Substitutions in a nanobody designed against a nucleotidyltransferase domain-containing protein

The target was a nucleotidyltransferase domain-containing protein from Dadabacteria bacterium.

Target sequence: METVEAIDISSEQRGVLLALLKKHLPNTRVWVYGSRARFAAKKSSDLDMVVFAGSGQRRQVGDLREALEQSDLPFRVDLFVWDDMPERFREKIEGDHVTLVSPDH

Starting nanobody, numbered sequentially rather than by an antibody scheme: QVQLQESGGGLVQAGGSLRLSCAASGTFSRIEKMGWYRQAPGKEREFVAAIGRLGITNYADSVKGRFTISRDNAKNTVYLQMNSLKPEDTAVYYCAVAAYSRSVGLFLLYWGQGTQVTVSS

In silico complex, binder last:
Amino acid sequence: METVEAIDISSEQRGVLLALLKKHLPNTRVWVYGSRARFAAKKSSDLDMVVFAGSGQRRQVGDLREALEQSDLPFRVDLFVWDDMPERFREKIEGDHVTLVSPDH
Amino acid sequence: QVQLQESGGGLVQAGGSLRLSCAASGTFSRIEKMGWYRQAPGKEREFVAAIGRLGITNYADSVKGRFTISRDNAKNTVYLQMNSLKPEDTAVYYCAVAAYSRSVGLFLLYWGQGTQVTVSS
Repeated sequence: METVEAIDISSEQRGVLLALLKKHLPNTRVWVYGSRARFAAKKSSDLDMVVFAGSGQRRQVGDLREALEQSDLPFRVDLFVWDDMPERFREKIEGDHVTLVSPDH
Repeated sequence: QVQLQESGGGLVQAGGSLRLSCAASGTFSRIEKMGWYRQAPGKEREFVAAIGRLGITNYADSVKGRFTISRDNAKNTVYLQMNSLKPEDTAVYYCAVAAYSRSVGLFLLYWGQGTQVTVSS
């Protein structure tokens, strides 16, 4: 039996993501979906990420996008806001994601 | 540690059906996703189906309408009902579980040992 991180990124990359998320969107739910949540990613695959930011956090989301683009991550982060997604995409993501950040703290 | 026990594989004629089962046991906080992957000889492991904690399902296009995934949360068990089987469904089928590991502090993806499914023409 083998085990790996459920999100297909390195521990260093996870640390970078978590630090930026904590800085810009503290206590906000974040899910990863797509190939990195299916253990099918290549090194260059994008990271598909959705944040459960509220309407009052649009500036913070924009700052996070800029910070992710300026980071040392070797892949692009496609960042979406949950409430902005069409319902069909939300249904698919609810069935096939892995939690990156839980707001319980 | 999470332990996965797969069952239900075997040999079946094209057009037939099989039902795979995978029971998860051991120490874990919560299971977020359960699913099935498969690997045919000479090919990369590919996604088949997944089911989240709320019962929402996703399927690979190649199995949509023929395979049905379900879970029994009380038993921490996932099932894959495979109908209208084709020779191209021949593969080793792996159970996969995304669960929180308190010792690591992360969600980990656990893999079973696999069960062989062979579909004869």

All structures and outcomes described here were computed, and none was confirmed by experiment.

The first design, Leu109Ala in CDR3 of the nanobody, came out ahead of the starting sequence in the prediction. Leucine had made a main-chain hydrogen bond with target Val4 and rested against target Phe39. Alanine kept both interactions and also touched target Ala6, suggesting that a smaller side chain let the loop settle against this stretch of the target. This design became the incumbent, the best so far and the basis for further substitutions.

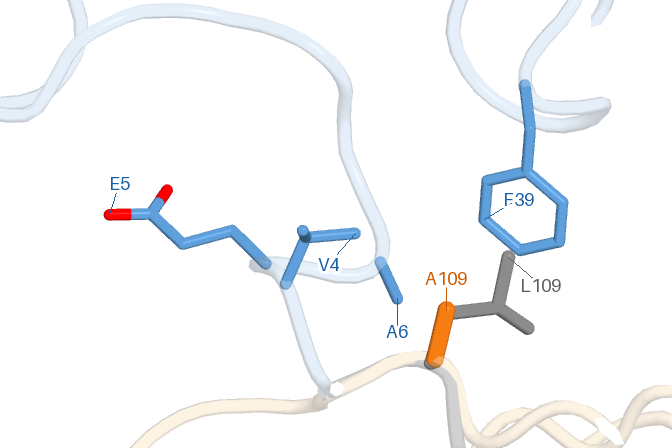
Leu109Ala beside Val4, Ala6 and Phe39 of the target, with the old side chain in gray, the new one in orange and target residues in blue. Only one of the repeated predictions is pictured each time, with dashes for its possible hydrogen bonds; a bond that most other predictions lack is treated as absent in the text.

Tyr110Asp, at the next CDR3 position, brought a large predicted loss and was discarded. The tyrosine had lain against target Thr3, whereas the variant could not be placed reliably on the target. A short, charged side chain probably could not replace the broad surface of the ring.

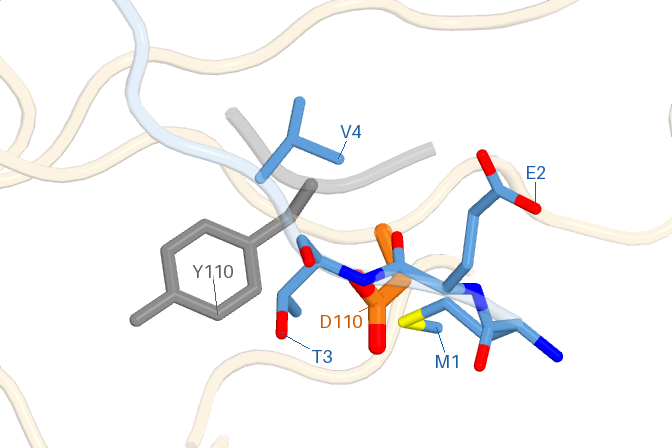
Tyr110Asp, laid onto the earlier design's pose, near target residues Met1 to Val4.

Lys33Arg in CDR1, combined with Leu106Tyr in CDR3, was computed to be strongly unfavorable. Lys33 had formed a salt bridge with target Asp96 and a hydrogen bond to the backbone of target Ala37, while Leu106 had contacted target Glu5 and Arg14. No dependable binding mode emerged for the pair, so the cost could not be divided between the two enlargements.

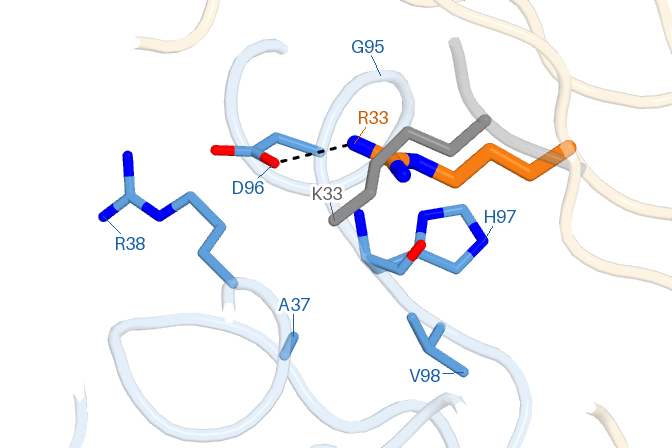
Lys33Arg with Ala37, Arg38 and Asp96 of the target.

Leu106Arg left the prediction essentially unchanged and was not retained. Arginine added a salt bridge to target Glu5 but brought its positive charge close to target Arg14. Nanobody Trp111 gained a main-chain hydrogen bond with target Glu2, while nanobody Phe107 lost one with target Ala6. These changes may have offset one another.

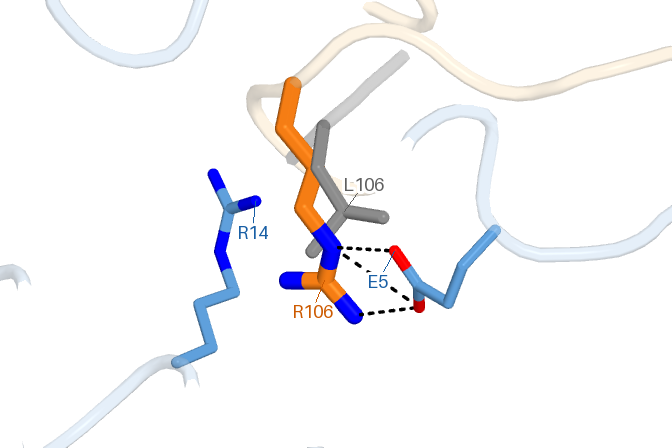
Leu106Arg with Glu5 and Arg14 of the target.

Glu32Asn and Lys33Arg, made together in CDR1, fell far behind the incumbent in the prediction. Glu32 had hydrogen-bonded to target His97 and Thr99 and lain against target Val98, next to the lysine's link to target Asp96. With both neighbors altered, the position of the nanobody became uncertain, and neither substitution could be singled out.

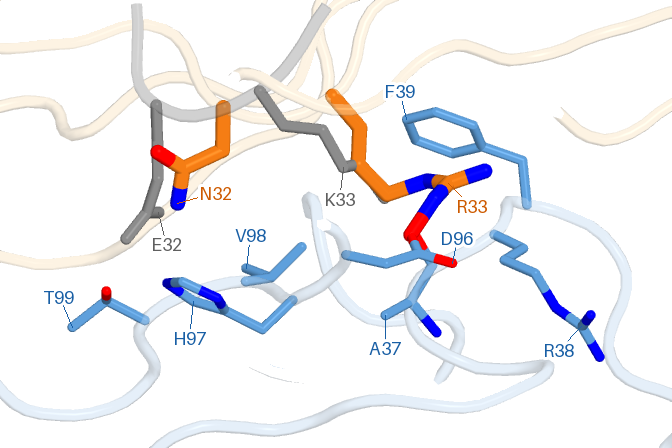
Glu32Asn and Lys33Arg with Ala37 and Asp96 to Thr99 of the target.

Ile56Tyr in CDR2 was predicted to stabilize the complex and was carried forward. Isoleucine had touched Glu91, Glu94 and Gly95 on a target helix, whereas tyrosine lay against only the glutamates. The contacts alone did not explain the gain, although a flat ring with a polar tip may cover glutamate side chains better than a branched aliphatic group does.

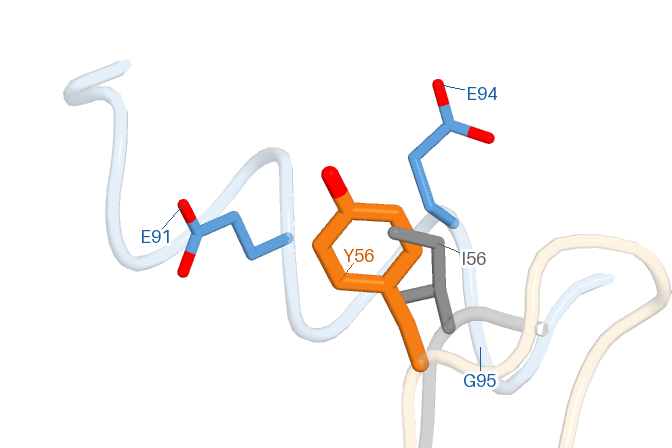
Ile56Tyr with Glu91, Glu94 and Gly95 of the target.

Leu106Asp was predicted to destabilize the complex severely, and leucine stayed. The leucine's contacts with target Glu5 and Arg14 gave way to an arrangement too uncertain to interpret. Aspartate might in principle have paired with Arg14, but its short side chain may instead have held a negative charge too near Glu5.

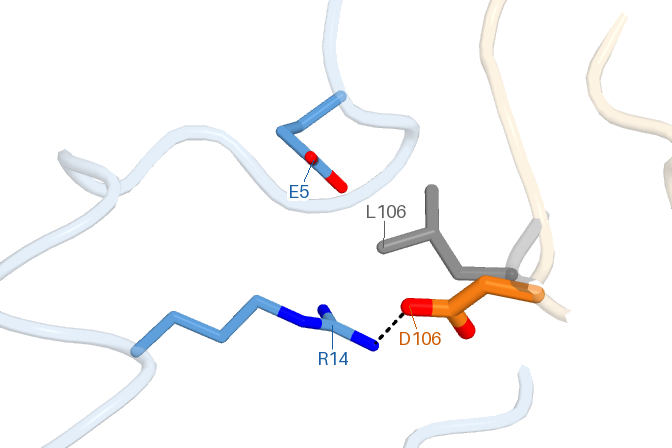
Leu106Asp with Glu5 and Arg14 of the target.

Arg30Lys in CDR1 together with Asn58Asp in CDR2 was computed to be about neutral, and neither was kept. Neither residue at position 30 touched the target consistently. Asn58 had hydrogen-bonded to target Asp96, whereas aspartate formed salt bridges with target Arg38 and Lys92 but remained near the like charge of Asp96. Attraction and repulsion plausibly balanced on this mixed surface.

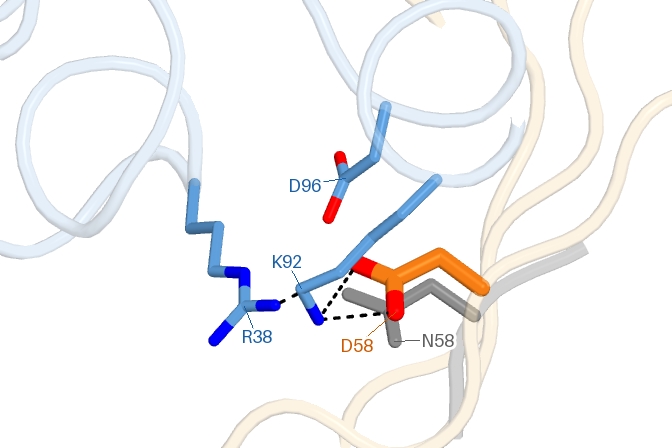
Asn58Asp with Arg38, Lys92 and Asp96 of the target.

Pairing Lys33Asp with Ala50Gln in CDR2 produced a large predicted loss and no credible model of the complex. Both original residues had contacted target Asp96. Aspartate replaced its salt-bridge partner with a like charge, and glutamine added bulk beside it. Either could have been responsible, and both were dropped.

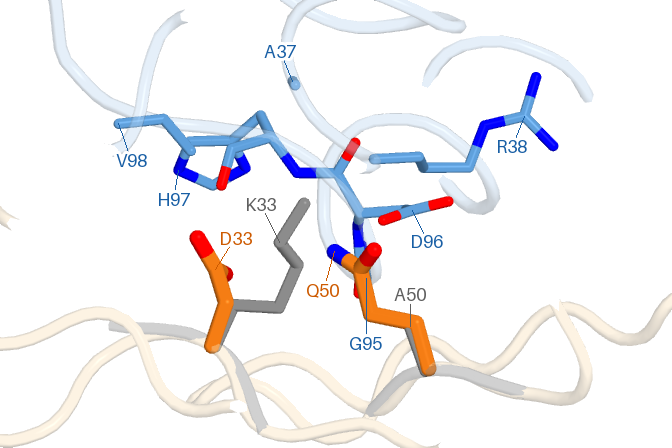
Lys33Asp and Ala50Gln, laid onto the earlier design's pose, near Ala37, Arg38 and Asp96 of the target.

Ala50Asn with Leu106Arg yielded a predicted gain, and this design became the incumbent. Asparagine hydrogen-bonded to target Asp96, which alanine had merely touched. Arginine preserved leucine's contacts with target Glu5 and Arg14 and added a salt bridge to Glu5, despite the nearby like charge. The surrounding network also shifted: nanobody Lys33 exchanged its salt bridge with Asp96 for a hydrogen bond to that residue's backbone, and the main chain of nanobody Arg53 and Leu54 bonded to target Glu94. Because Leu106Arg had earlier been neutral, its value appeared to depend on the rest of the nanobody.

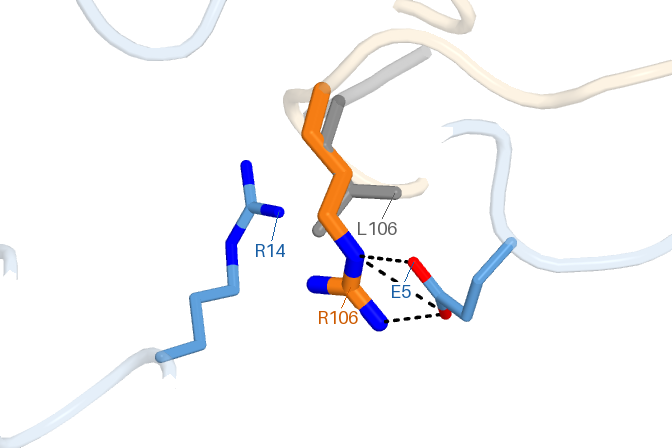
Leu106Arg with Glu5 and Arg14 of the target.

Arg106Tyr came out behind in the prediction. Tyrosine still reached target Glu5 and Arg14 but could not form the salt bridge, and the hydrogen bonds from nanobody Arg53 and Leu54 to target Glu94 also disappeared. Relief from the like charge of Arg14 apparently did not compensate, and arginine was retained.

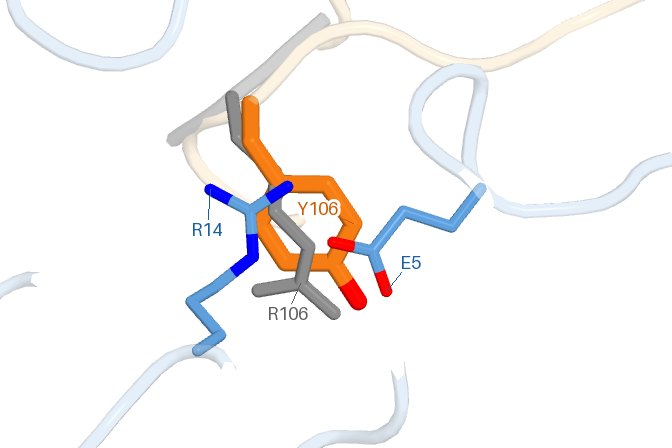
Arg106Tyr with Glu5 and Arg14 of the target.

The reversion Arg106Leu was computed to be highly unfavorable. Leucine touched the same target residues without the salt bridge, while nanobody Leu108 lost contact with target Glu5 and nanobody Tyr56 lost a main-chain hydrogen bond to target Glu94. Since Asn50 was still present, this comparison showed that arginine mattered in this background, and it suggested that Asn50 alone had not produced the earlier gain.

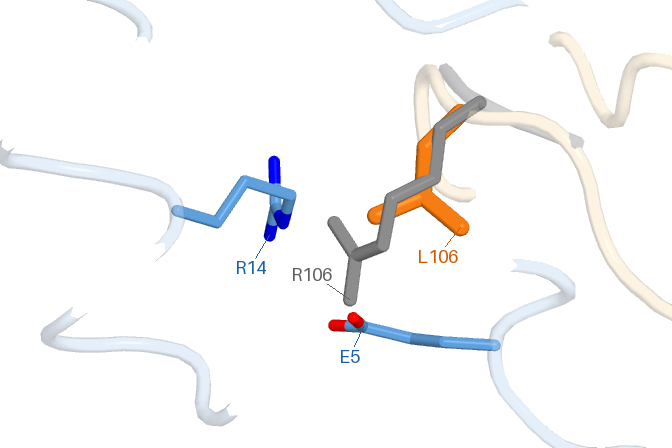
Arg106Leu with Glu5 and Arg14 of the target.

With Tyr56Arg, the design dropped far behind the incumbent in the prediction. Although a positive charge might have seemed suited to target Glu91 and Glu94, arginine left them and lay against target Lys92, Gly95 and Asp96. Nanobody Lys33 regained its salt bridge with Asp96, but nanobody Glu32 and Phe47 lost packing against target His97 and Arg38, respectively. The tyrosine, which was kept, seemed to contribute through its shape.

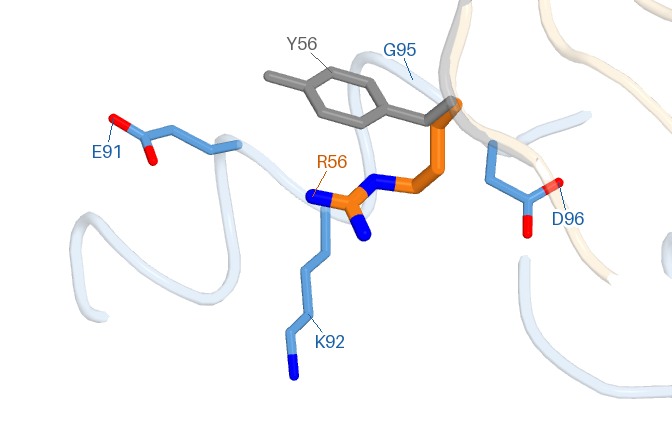
Tyr56Arg, with the old nanobody laid onto the new pose, near Glu91, Lys92, Gly95 and Asp96 of the target.

Gly52Ala in CDR2 caused a large predicted loss. Glycine had only grazed target Glu94 and Gly95, yet adding a methyl group left the nanobody without a well-defined placement. There may have been no room for a side chain, or the loop may have needed a backbone conformation that glycine adopts more easily.

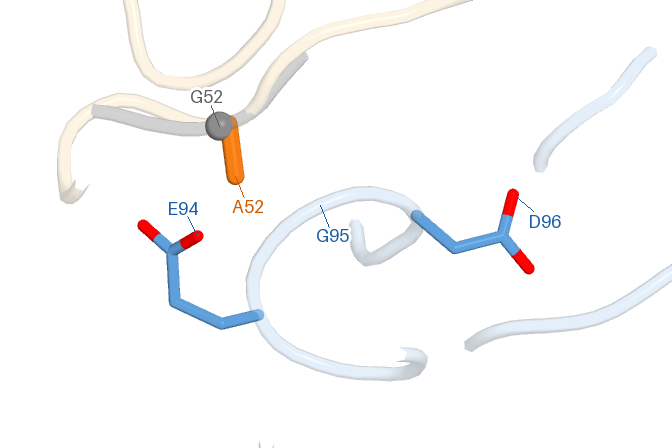
Gly52Ala, laid onto the earlier design's pose, near Glu94, Gly95 and Asp96 of the target.

Glu32Leu was predicted to destabilize the complex greatly, and no reliable structure resulted. Leucine offered a nonpolar surface for target Val98, but it could not reproduce the glutamate's hydrogen bonds to target His97 and to the side chain and backbone of target Thr99. Those polar interactions were probably central to holding CDR1 in place.

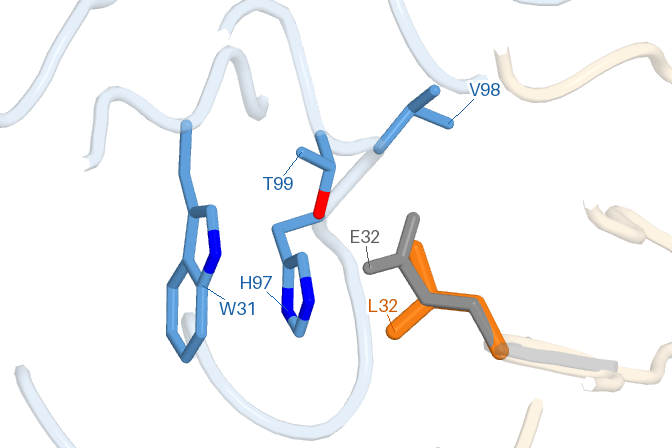
Glu32Leu, laid onto the earlier design's pose, near Trp31 and His97 to Thr99 of the target.

Glu32Asn, this time alone, was computed to be strongly unfavorable. Asparagine can form hydrogen bonds, but it is shorter than glutamate and uncharged, and the complex again could not be modelled with confidence. The site around target His97 and Thr99 seemed to require glutamate's reach, its charge or both, and Glu32 stayed. This substitution could by itself have accounted for the earlier loss in combination with Lys33Arg.

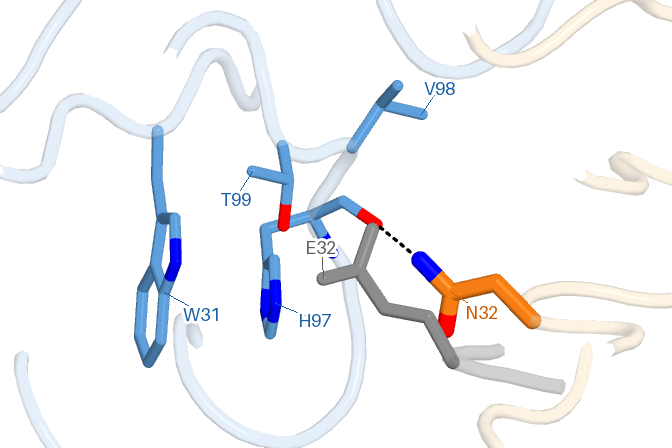
Glu32Asn with Trp31 and His97 to Thr99 of the target.

Ala98Val and Phe107Tyr, both in CDR3, came out ahead in the prediction and were retained. Nanobody Ala98 had scarcely reached target Val98, whereas the new valine packed against both that residue and target Ala6. Tyr107 kept the phenylalanine's contacts with target Val98 and Thr99. The gain came despite the loss of hydrogen bonds from nanobody Arg53 and Leu54 to target Glu94. Better filling of a small nonpolar space was a plausible cause, but the substitutions were not tested separately.

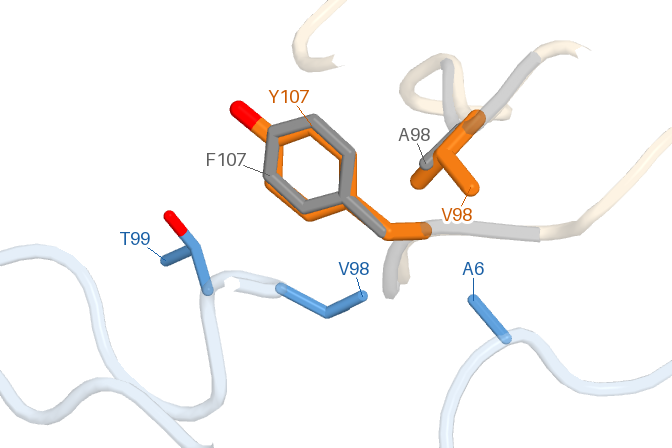
Ala98Val and Phe107Tyr with Ala6, Val98 and Thr99 of the target.

Tyr110Ile led to a large predicted loss and was discarded. Tyrosine had spanned target Met1 and Thr3, but isoleucine reached only Met1. Nanobody Phe47 also lost contact with target Arg38, and a restored salt bridge between nanobody Lys33 and target Asp96 did not compensate. Together with the aspartate result, this suggested that position 110 needed a long, flat ring more than hydrophobicity alone.

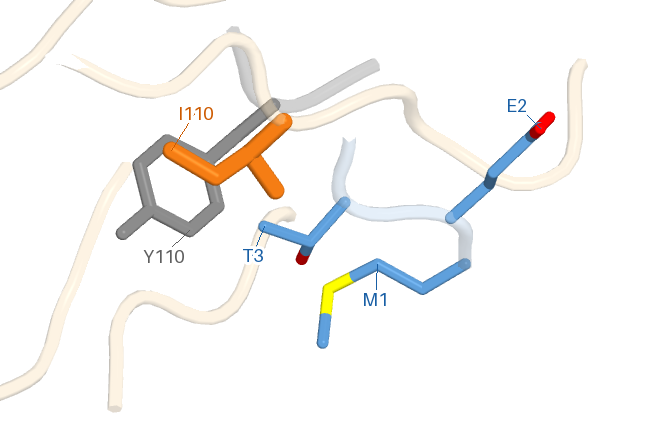
Tyr110Ile with Met1, Glu2 and Thr3 of the target.

The best design overall carried Ala50Asn, Ile56Tyr, Ala98Val, Leu106Arg, Phe107Tyr and Leu109Ala. It came out far ahead of the starting nanobody in the prediction, with a confidently modelled interface.

Final sequence: QVQLQESGGGLVQAGGSLRLSCAASGTFSRIEKMGWYRQAPGKEREFVANIGRLGYTNYADSVKGRFTISRDNAKNTVYLQMNSLKPEDTAVYYCAVVAYSRSVGRYLAYWGQGTQVTVSS

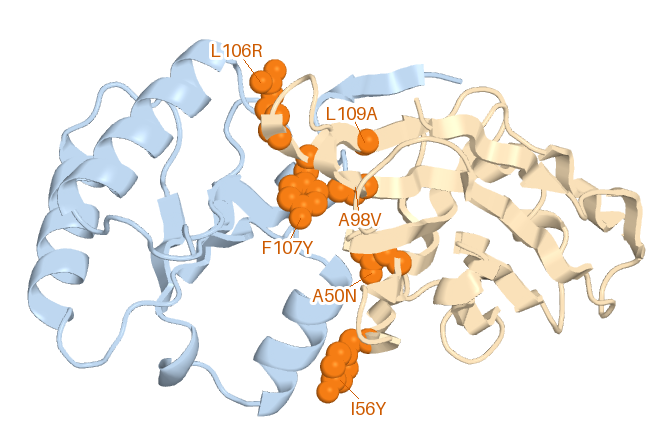
The whole final complex, with the target in pale blue, the nanobody in pale orange and side chains that differ from the start as orange spheres.

Along the target's N-terminal segment, the predictions favored main-chain pairing through nanobody residues 109 and 111, a small side chain at 109 and an aromatic ring at 110. Arginine was preferred at 106, facing target Glu5, once Asn50 and Tyr56 were present. Around target Asp96 to Thr99, they favored a nanobody with Glu32, Lys33 and the compact hydrogen-bonding Asn50, along with Val98 and Tyr107 as a pair, although Lys33 was never varied alone. Against the target helix bearing Glu91 and Glu94, they favored glycine at nanobody position 52 and tyrosine at 56. The changes to avoid were shortening or removing the carboxylate side chain at 32, adding bulk at 52, placing arginine at 56 or aspartate at 106, and giving up the ring at 110. New salt bridges were no assurance of a predicted gain, particularly where the target presented both charges close together.